Student: This site poses a mixed chemical problem. The target, DNA-directed RNA polymerase subunit F from Archaea, shows a strand, Asp3 to Asn9, where charged and greasy side chains are interleaved. Beside it lie helices with nonpolar residues such as Ala15, Ile19, Ile36 and Phe40, but also charged ones such as Glu33 and Lys35. A binder must cover the grease without mishandling the charge.

Target sequence (possibly one domain of the protein): MGDILEIKNITVAEAKEIINTQLKDKKDLSLAEGKIKDFFNKTTTPSVEKVRVQAKELDSLGLPFELVVQLLDMQPQDTDDLRLAFSKQLVDYDSSMQTKILKVFRA

Starting binder, a minibinder of 83 residues: GEDDDEEEEILLIIQDENGDPTRPFLVKHKNFSKETLIEALEQIAEKLGFEDVKELLKHPNLFVVAFADGDDDDFDEFLEELQ

Predicted starting complex, target first:
């Protein structure tokens, strides 16, 4: 077994929370830490609490994990947004499923 | 006792060429090194469908090595050499 134990794709909202927590009181930021702090200061994300609720609802629909993460990051508002996400993941879902997905994000 | 320093996490953030939200990856590892970073990038490139790490890094990428014990300057220099 190599030194890597797990690689997990997480949402941007989760990454922002991790970075904000780790850099909150740090006196001297590296160049990379400074760049990512600036990036997240300019990036609007939903709250982690909202994303966690949405994730549970999407998981109940049986969607592939990578699609779930993409949808949580995108926060789709209409079927055009969904079709973009489906195209990127090479999947297709009917209008009934699309309505269920949009309900997660419009509630 | 507990093996307190065996498992650490780094956060890698990859931004696509359009500036869309990064694809953050949380990498759990035992011993962080430049080799561990290369291995993580190779696995991420494979997951995303890139031929290798150099192809992954052709797209505008933002890399953050949060939680790493190593010197961040060393990793920044290494990433620049890959590009």
């Amino acid at each position: 077994m190599g030194d890597i134990l797990e690689i997990k794709n997480i949402t941007v909202a989760e990454a922002k929370e991790i970075i904000n927590t780790q850099l909150k009181d740090k006196k001297d930021l590296s160049l990379a830490e400074g760049k990512i702090k600036d990036f997240f200061n300019k990036t609007t994300t939903p709250s982690v609490e909202k994303v966690r609720v949405q994730a549970k609802e999407l998981d109940s629909l049986g969607l592939p994990f990578e699609l779930v993460v993409q949808l949580l990051d995108m926060q789709p508002q209409d079927t055009d947004d969904l079709r973009l996400a489906f195209s990127k993941q090479l999947v297709d879902y009917d209008s009934s499923m699309q309505t269920k997905i949009l309900k997660v994000f419009r509630a | 006792g507990e093996d307190d320093d065996e498992e650490e996490e780094i956060l890698l953030i990859i931004q696509d060429e359009n500036g869309d939200p990064t694809r953050p990856f949380l990498v759990k590892h035992k011993n962080f090194s430049k080799e561990t970073l290369i291995e993580a990038l190779e696995q991420i490139a494979e997951k995303l469908g890139f031929e290798d790490v150099k192809e992954l890094l052709k797209h505008p990428n933002l890399f953050v090595v949060a939680f790493a014990d190593g010197d961040d300057d060393d990793f920044d220099e290494f990433l620049e050499e890959l590009q």

How does that binder sit on the site?

Tutor: In the model, its strand 2 runs alongside the target's strand, with backbone hydrogen bonds from Pro24, Leu26, Lys28 and Lys30. Leu11 and Ile13 on strand 1 cover target Ala15, Ile19, Ile36 and Phe40. Keep in mind that the structures and the binding effects are all computed, not measured, and could be wrong. The starting binder is our first working design, and a mutation is carried forward only if the mutant is predicted to bind better.

Student: Begin with Phe63→Met, on strand 3. What is the net effect on binding?

Tutor: No net effect is predicted, so Phe63 stays. The phenylalanine only grazes target Ala32, while Met63 rests against target Lys35. Elsewhere, Pro24 loses its contact with target Thr11. Both side chains are large and nonpolar, which may be why the swap matters so little.

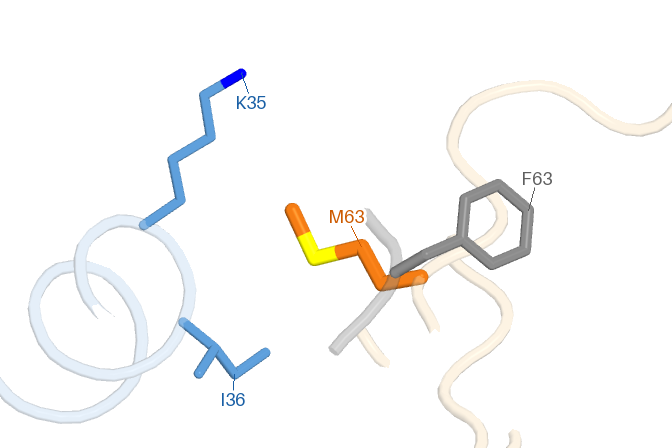
Phe63→Met beside target Lys35 and Ile36, with the old side chain in gray, the new one in orange and the target's residues in blue. These views use one predicted model apiece and draw its polar contacts as dashes; the description keeps to bonds found in a majority of the models.

Student: Next is Asp76→Pro, on helix 3. A colleague thinks this mutant binds more poorly than the working design. Is that true?

Tutor: No, binding is predicted to be comparable, and the mutation is not kept. Asp76 makes only slight contact with target Leu31 and Ala32, and Pro76 has no lasting contact at all. Small gains appear elsewhere, with Thr36 meeting target Ile4 and Phe63 settling against Ala32. Little was at stake at position 76 in this pose, which probably explains the result.

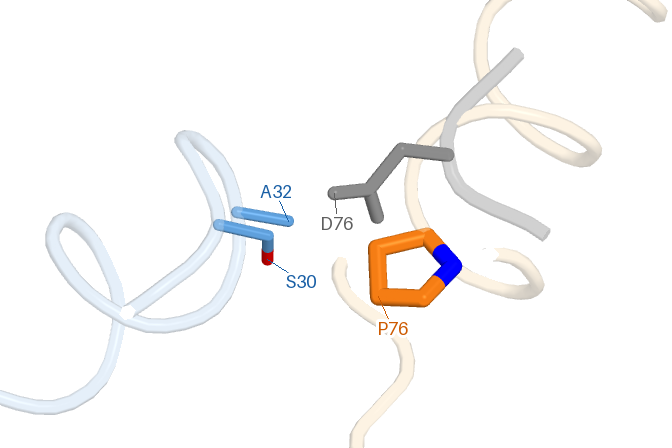
Asp76→Pro near target Ser30 and Ala32, with the old binder laid onto the new pose.

Student: Now a double mutant, Lys30→Asn on strand 2 with Ala40→Phe on helix 1. Claim: it is a better binder than the working design. Agree or disagree?

Tutor: Disagree; it is predicted to bind far worse, and both mutations are dropped. In the working design, Lys30 pairs backbone to backbone with target Asp3 and lies against Leu5, while Ala40 lightly touches Ile4 and Ile7. The mutant gives no docked model reliable enough to read, so its new contacts are unknown. Phenylalanine is much larger than alanine and may not fit there, but the two mutations came together and neither can be singled out.

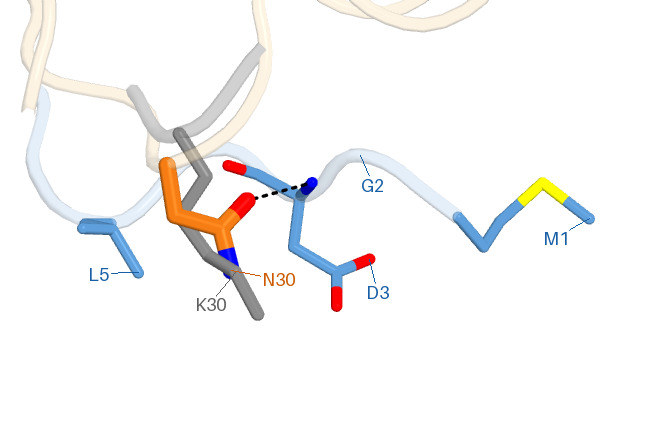
Lys30→Asn near target Met1, Gly2, Asp3 and Leu5.

Student: How would you rate Asp72→Pro, on helix 3?

Tutor: Beneficial, most likely: the prediction is better binding, and Pro72 joins the working design. Asp72 sits close to target Glu33, negative beside negative. Pro72 touches Glu33 and Lys26 only lightly. Pro21 gains target Ile36, while Ile13 loses Phe40 and Pro24 loses Thr11. The likeliest reason for the gain is that a repulsion between like charges has gone.

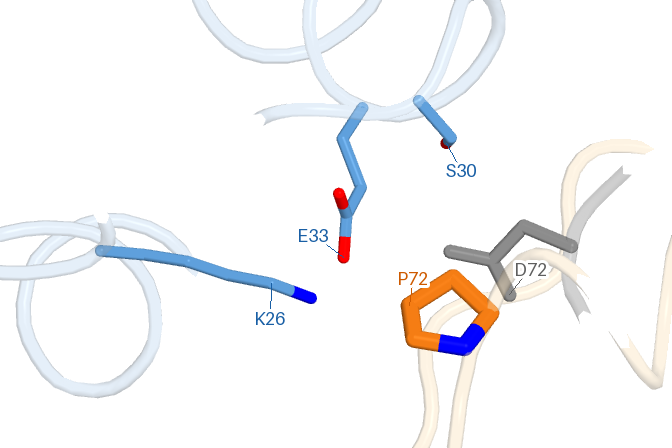
Asp72→Pro near target Lys26, Ser30 and Glu33.

Student: Take Val27→Tyr on strand 2 together with Pro72→Gln. Is this mutant a weaker or stronger partner for the target?

Tutor: Weaker, it appears, and by a large predicted margin, so Val27 and Pro72 remain. Val27 lies against target Ile7, and Pro72 has only its light touch on Lys26 and Glu33. Again the model of the mutant is too uncertain to show what replaces them. Tyrosine is bulkier and more polar than valine, which may suit the spot by Ile7 poorly, though this pair cannot prove it.

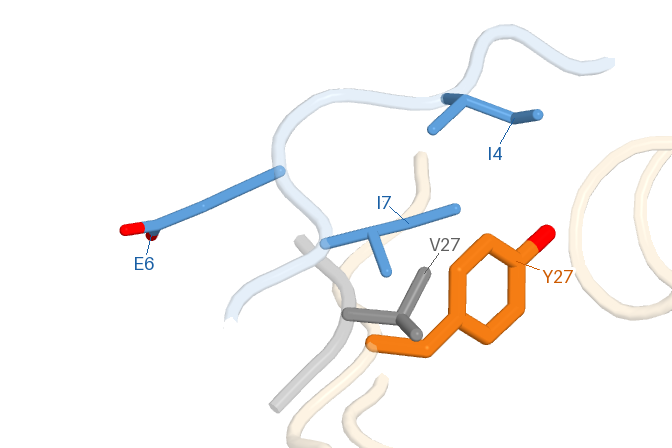
Val27→Tyr near target Ile4, Glu6 and Ile7.

Student: And Lys28→Leu on strand 2 with Phe67→Val on strand 3? What is the net effect?

Tutor: A large net loss in binding is predicted, and neither mutation is kept. Lys28 does several jobs: its backbone pairs with target Leu5 and Glu6, its side chain covers Leu5, and its positive charge forms a salt bridge with Glu6. Phe67 lies against target Ile18 and Gln22. No trustworthy pose exists for the mutant. Leucine cannot supply the positive charge, which may account for part of the loss, but valine's smaller surface at 67 could matter too.

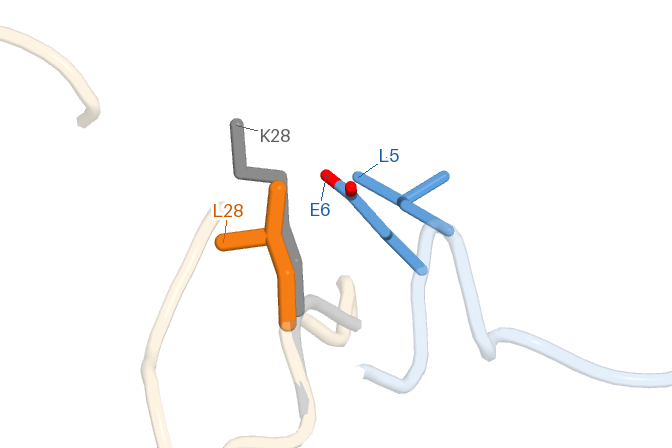
Lys28→Leu near target Leu5 and Glu6.

Student: Asn31→Gly sits in the loop after strand 2. My colleague expects poorer binding than the working design. Is that right?

Tutor: No, binding is predicted to be comparable, and Asn31 stays. Asparagine brushes target Asp3; glycine brushes Asp3 and Gly2. Ile13 also picks up target Phe40. Since Asn31 makes only a slight contact in this pose, there was probably little to lose.

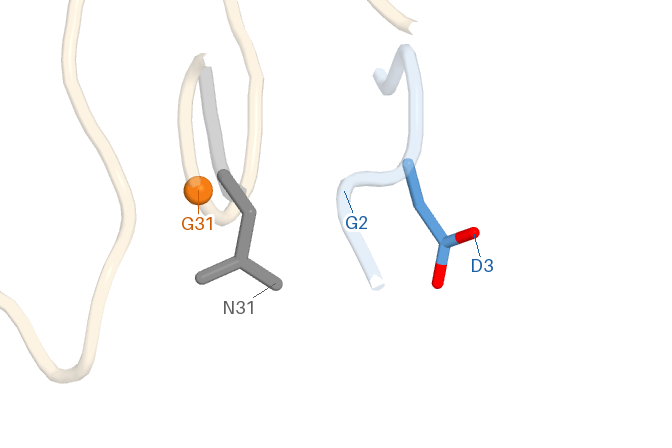
Asn31→Gly near target Gly2 and Asp3.

Student: Consider Pro21→Phe, in the loop before strand 2, with His29→Val on strand 2. Claim: this mutant is the better binder. Agree?

Tutor: Agree, it is predicted to bind better, and both mutations are carried forward. At 29, histidine skims target Asp3, Ile4 and Leu5, whereas valine settles against Ile4. At 21, proline touches target Ile36 and Phe39, but phenylalanine finds no lasting partner in this model. Phe67 gains Ile19, Glu33 and Ile36, while Asp20 loses Phe39. A nonpolar side chain suits Ile4, so Val29 is a plausible contributor, but the pair was not separated.

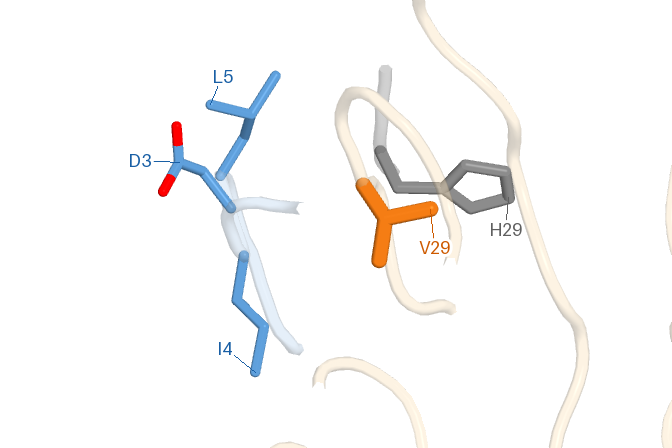
His29→Val near target Asp3, Ile4 and Leu5.

Student: Next, Thr36→Leu on helix 1 and Ala66→Val on strand 3. Your rating?

Tutor: Beneficial, most likely; better binding is predicted, and both join the working design. Thr36 only skims target Gly2, Asp3 and Ile4, while Leu36 sits firmly against Gly2 and Asp3. Position 66 has no lasting target contact before or after. Elsewhere, the Asn31 side chain now hydrogen-bonds to the backbone of target Met1, Ile44 reaches Ile7 and Phe63 reaches Ile36. In exchange, Leu11 loses Ile18, Phe25 loses Ile7 and Phe67 loses Glu33. Leucine's larger nonpolar surface may help, though Val66 could also contribute indirectly.

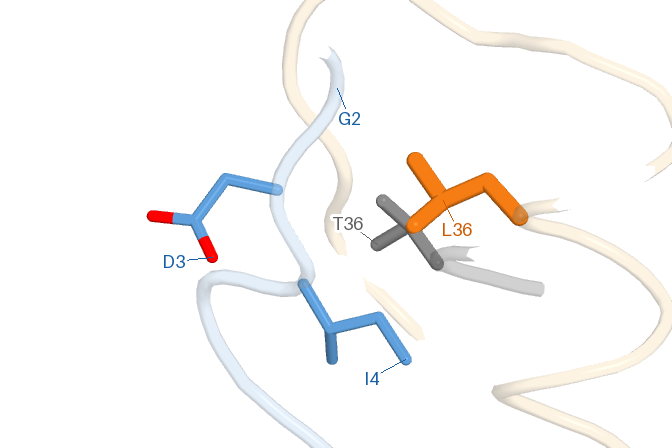
Thr36→Leu near target Gly2, Asp3 and Ile4.

Student: Then Glu9→Gly on strand 1 with Arg23→Lys on strand 2. Weaker or stronger?

Tutor: Weaker, it appears from the prediction, so Glu9 and Arg23 stay. Glu9 grazes target Ile18 and Gln22, and Gly9 touches nothing steadily. At 23, arginine and lysine alike graze Asn9. Other contacts are traded: Phe25 gains Lys8 and Val65 gains Ile19 and Glu33, but Glu7 loses Leu5, Ile44 loses Ile7 and Phe67 loses Ile19. That exchange doesn't clearly explain the drop, nor does it show which mutation is responsible.

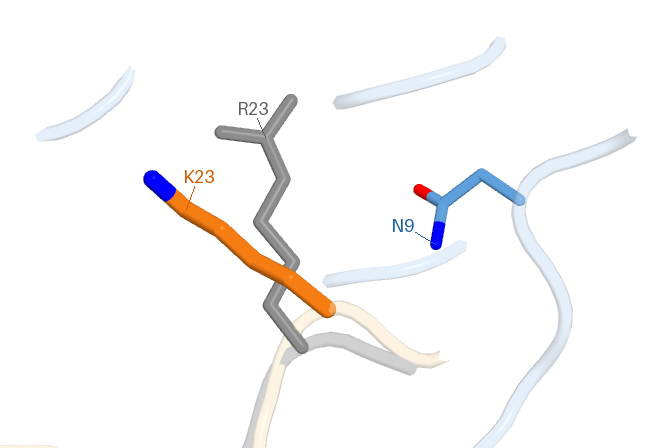
Arg23→Lys near target Asn9.

Student: What is the net effect of Val29→Glu with Lys30→Tyr, neighbours on strand 2?

Tutor: A net loss in binding is predicted, and the working design is unchanged. Val29 lies against target Ile4; Glu29 only skims Asp3, Ile4 and Leu5. Tyr30 keeps both the backbone pairing with Asp3 and the contact with Leu5. Asn31 loses its hydrogen bond to Met1, and Pro72 its contact with Glu33. A negative glutamate near Asp3 and greasy Ile4 looks unfavourable, but Tyr30 may share the blame.

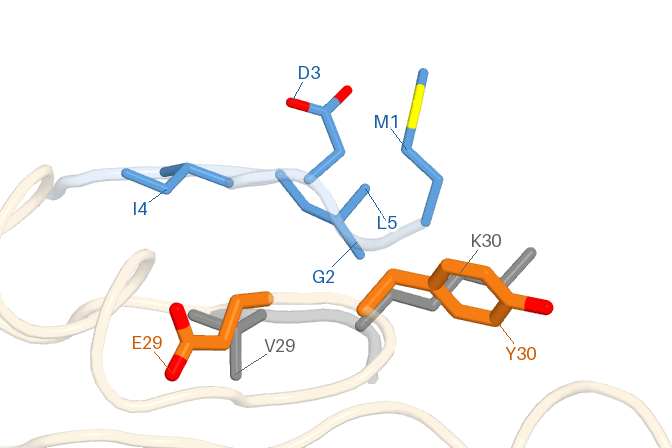
Val29→Glu and Lys30→Tyr near target Met1, Gly2, Asp3, Ile4 and Leu5.

Student: Now Lys30→Arg with Pro72→Thr. My colleague thinks this mutant binds more poorly. True?

Tutor: No, the predicted binding is comparable, and neither mutation is kept. Arg30 preserves the pairing with target Asp3 and the contact with Leu5. Thr72 gives up proline's contact with Glu33. Leu11 gains Ile18 as Phe67 loses Ile19. Arginine and lysine are both long and positive, which fits the small effect at 30. Threonine, like proline, puts no negative charge beside Glu33.

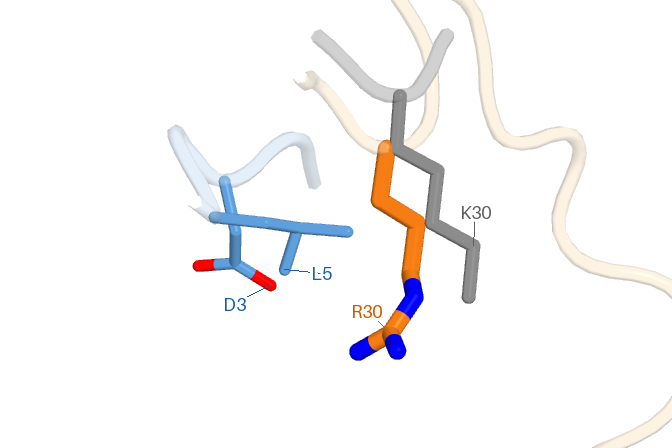
Lys30→Arg near target Asp3 and Leu5.

Student: Lys28→Arg, alone this time. Claim: it binds better than the working design. Agree or disagree?

Tutor: Agree, better binding is predicted, and Arg28 is carried forward. The backbone pairing with target Leu5 and Glu6 is the same before and after. What changes is a salt bridge from Arg28 to Glu6, which Lys28 does not make in the current model. That opposite-charge contact is the likely source of the gain, and with a single mutation nothing else competes for the credit.

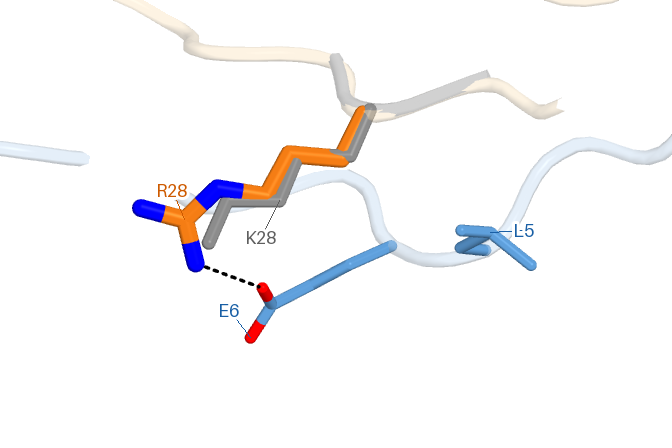
Lys28→Arg near target Leu5 and Glu6.

Student: Arg23→Lys returns, now with Val53→Ala on helix 2. How do you rate it?

Tutor: Harmful, most likely: binding is predicted to be worse, so Arg23 and Val53 stay. Arg23 lightly touches target Asn9 and Glu66, and Lys23 holds neither. Position 53 has no lasting target contact with either residue. Val65 gains Glu33 and Phe67 gains Ile18, but Gln15 loses Phe39, Phe21 loses Gln70 and Thr22 loses Val12. Lysine keeps the positive charge, so charge alone cannot explain the result. Both mutants with Lys23 are predicted to be worse, yet each had a second mutation, so this is suspicion, not proof.

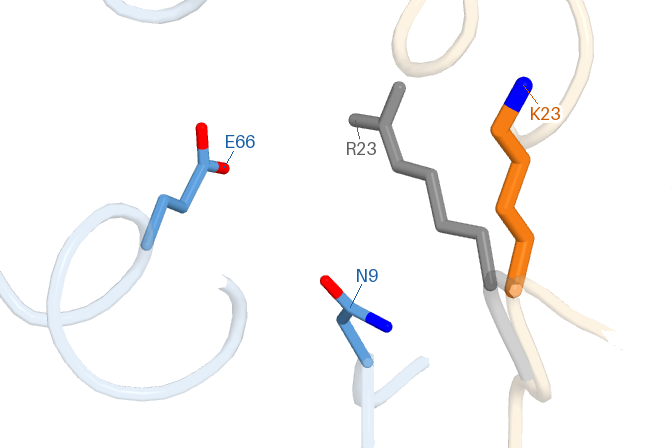
Arg23→Lys near target Asn9 and Glu66.

Student: Val27→Asn, on its own. Weaker or stronger partner?

Tutor: Weaker, it appears, with a large predicted loss, so Val27 stays. Asn27 still lies against target Ile7, just as valine does, so the contact survives but its character changes. A polar side chain facing a nonpolar one is the probable trouble. Because this mutation stands alone, it is firmer evidence about position 27 than the earlier tyrosine pair.

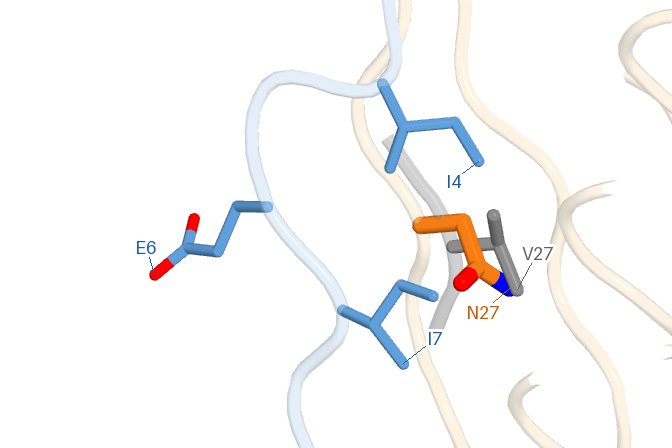
Val27→Asn near target Ile4, Glu6 and Ile7.

Student: On helix 1, Leu36→Tyr with Glu39→Gln. What is the net effect?

Tutor: A large net loss in binding is predicted, and both mutations are rejected. Leu36 covers target Gly2, Asp3 and Ile4. Tyr36 keeps Gly2 and Asp3, and its side chain even hydrogen-bonds to the backbone of Gly2, but it loses Ile4. Position 39 grazes Ile4 either way, and Phe67 gains Ile18. Losing the greasy contact with Ile4 may hurt, but these contacts don't account for so large a drop, and the pair stays unresolved.

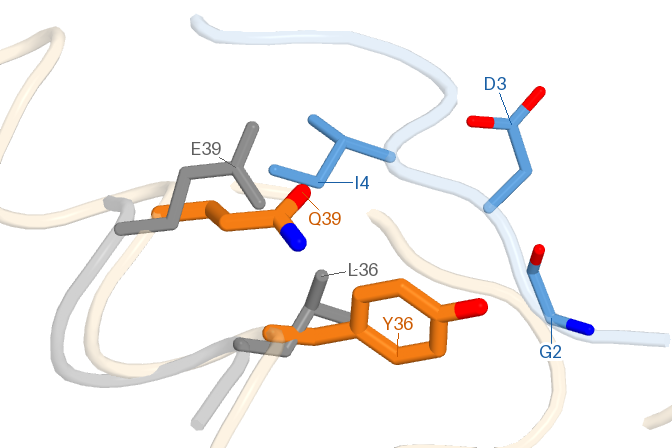
Leu36→Tyr and Glu39→Gln near target Gly2, Asp3 and Ile4.

Student: And Lys30→Arg by itself? My colleague again says it binds more poorly.

Tutor: No, binding is predicted to be comparable, and Lys30 stays. Both residues pair with target Asp3 through the backbone and lie against Leu5. Keeping the length and the positive charge probably keeps the function.

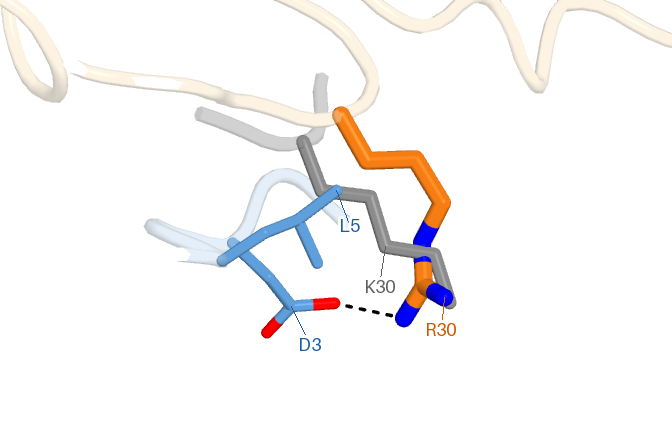
Lys30→Arg near target Asp3 and Leu5.

Student: So which design is the overall best?

Tutor: The Lys28→Arg mutant, which also carries Pro21→Phe, His29→Val, Thr36→Leu, Ala66→Val and Asp72→Pro. It is predicted to bind far better than the starting binder.

Final binder: GEDDDEEEEILLIIQDENGDFTRPFLVRVKNFSKELLIEALEQIAEKLGFEDVKELLKHPNLFVVVFADGDPDDFDEFLEELQ

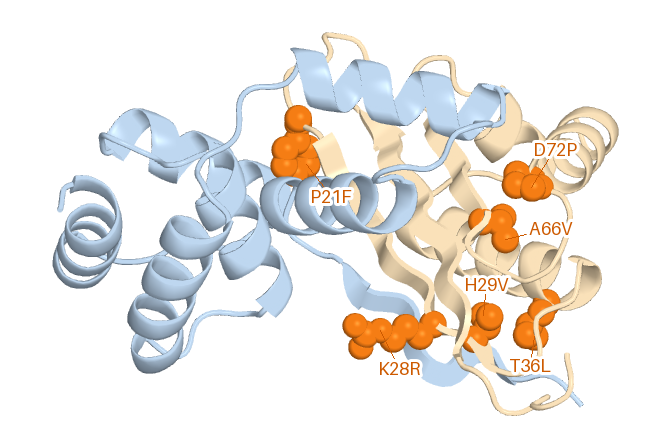
The whole final complex, with the target in pale blue, the binder in pale orange and the side chains that differ from the start as orange spheres.

Student: What, then, does this target want from a binder?

Tutor: The predictions favor a strand laid along target Asp3 to Asn9, with side chains matched to what each one faces. Position 27, against Ile7, needs a compact nonpolar residue such as valine; asparagine alone is costly. Position 28 wants a positive charge for Glu6, and arginine does better than lysine. Position 30 accepts lysine or arginine equally.

Near Ile4, nonpolar side chains look best: valine at 29 and leucine at 36. That advice is more tentative, since every mutation there came with another. At 72, avoid a negative charge beside Glu33. Proline improves on aspartate, and threonine seems tolerated, so proline itself may not be essential. Keeping Arg23 is prudent, though unproven.

In the final model, Leu11, Ile13 and Phe67 cover the greasy helices, touching Ala15, Ile19, Leu23, Ile36 and Phe40. Only Phe67 was varied, and never alone, so their importance is inferred from contacts. Asp76 deserves similar caution: proline was tolerated there in the starting design, but in the final model Asp76 hydrogen-bonds to Ser30 and to the backbone of Ala32. A tolerance seen early may not last once the interface around it has changed.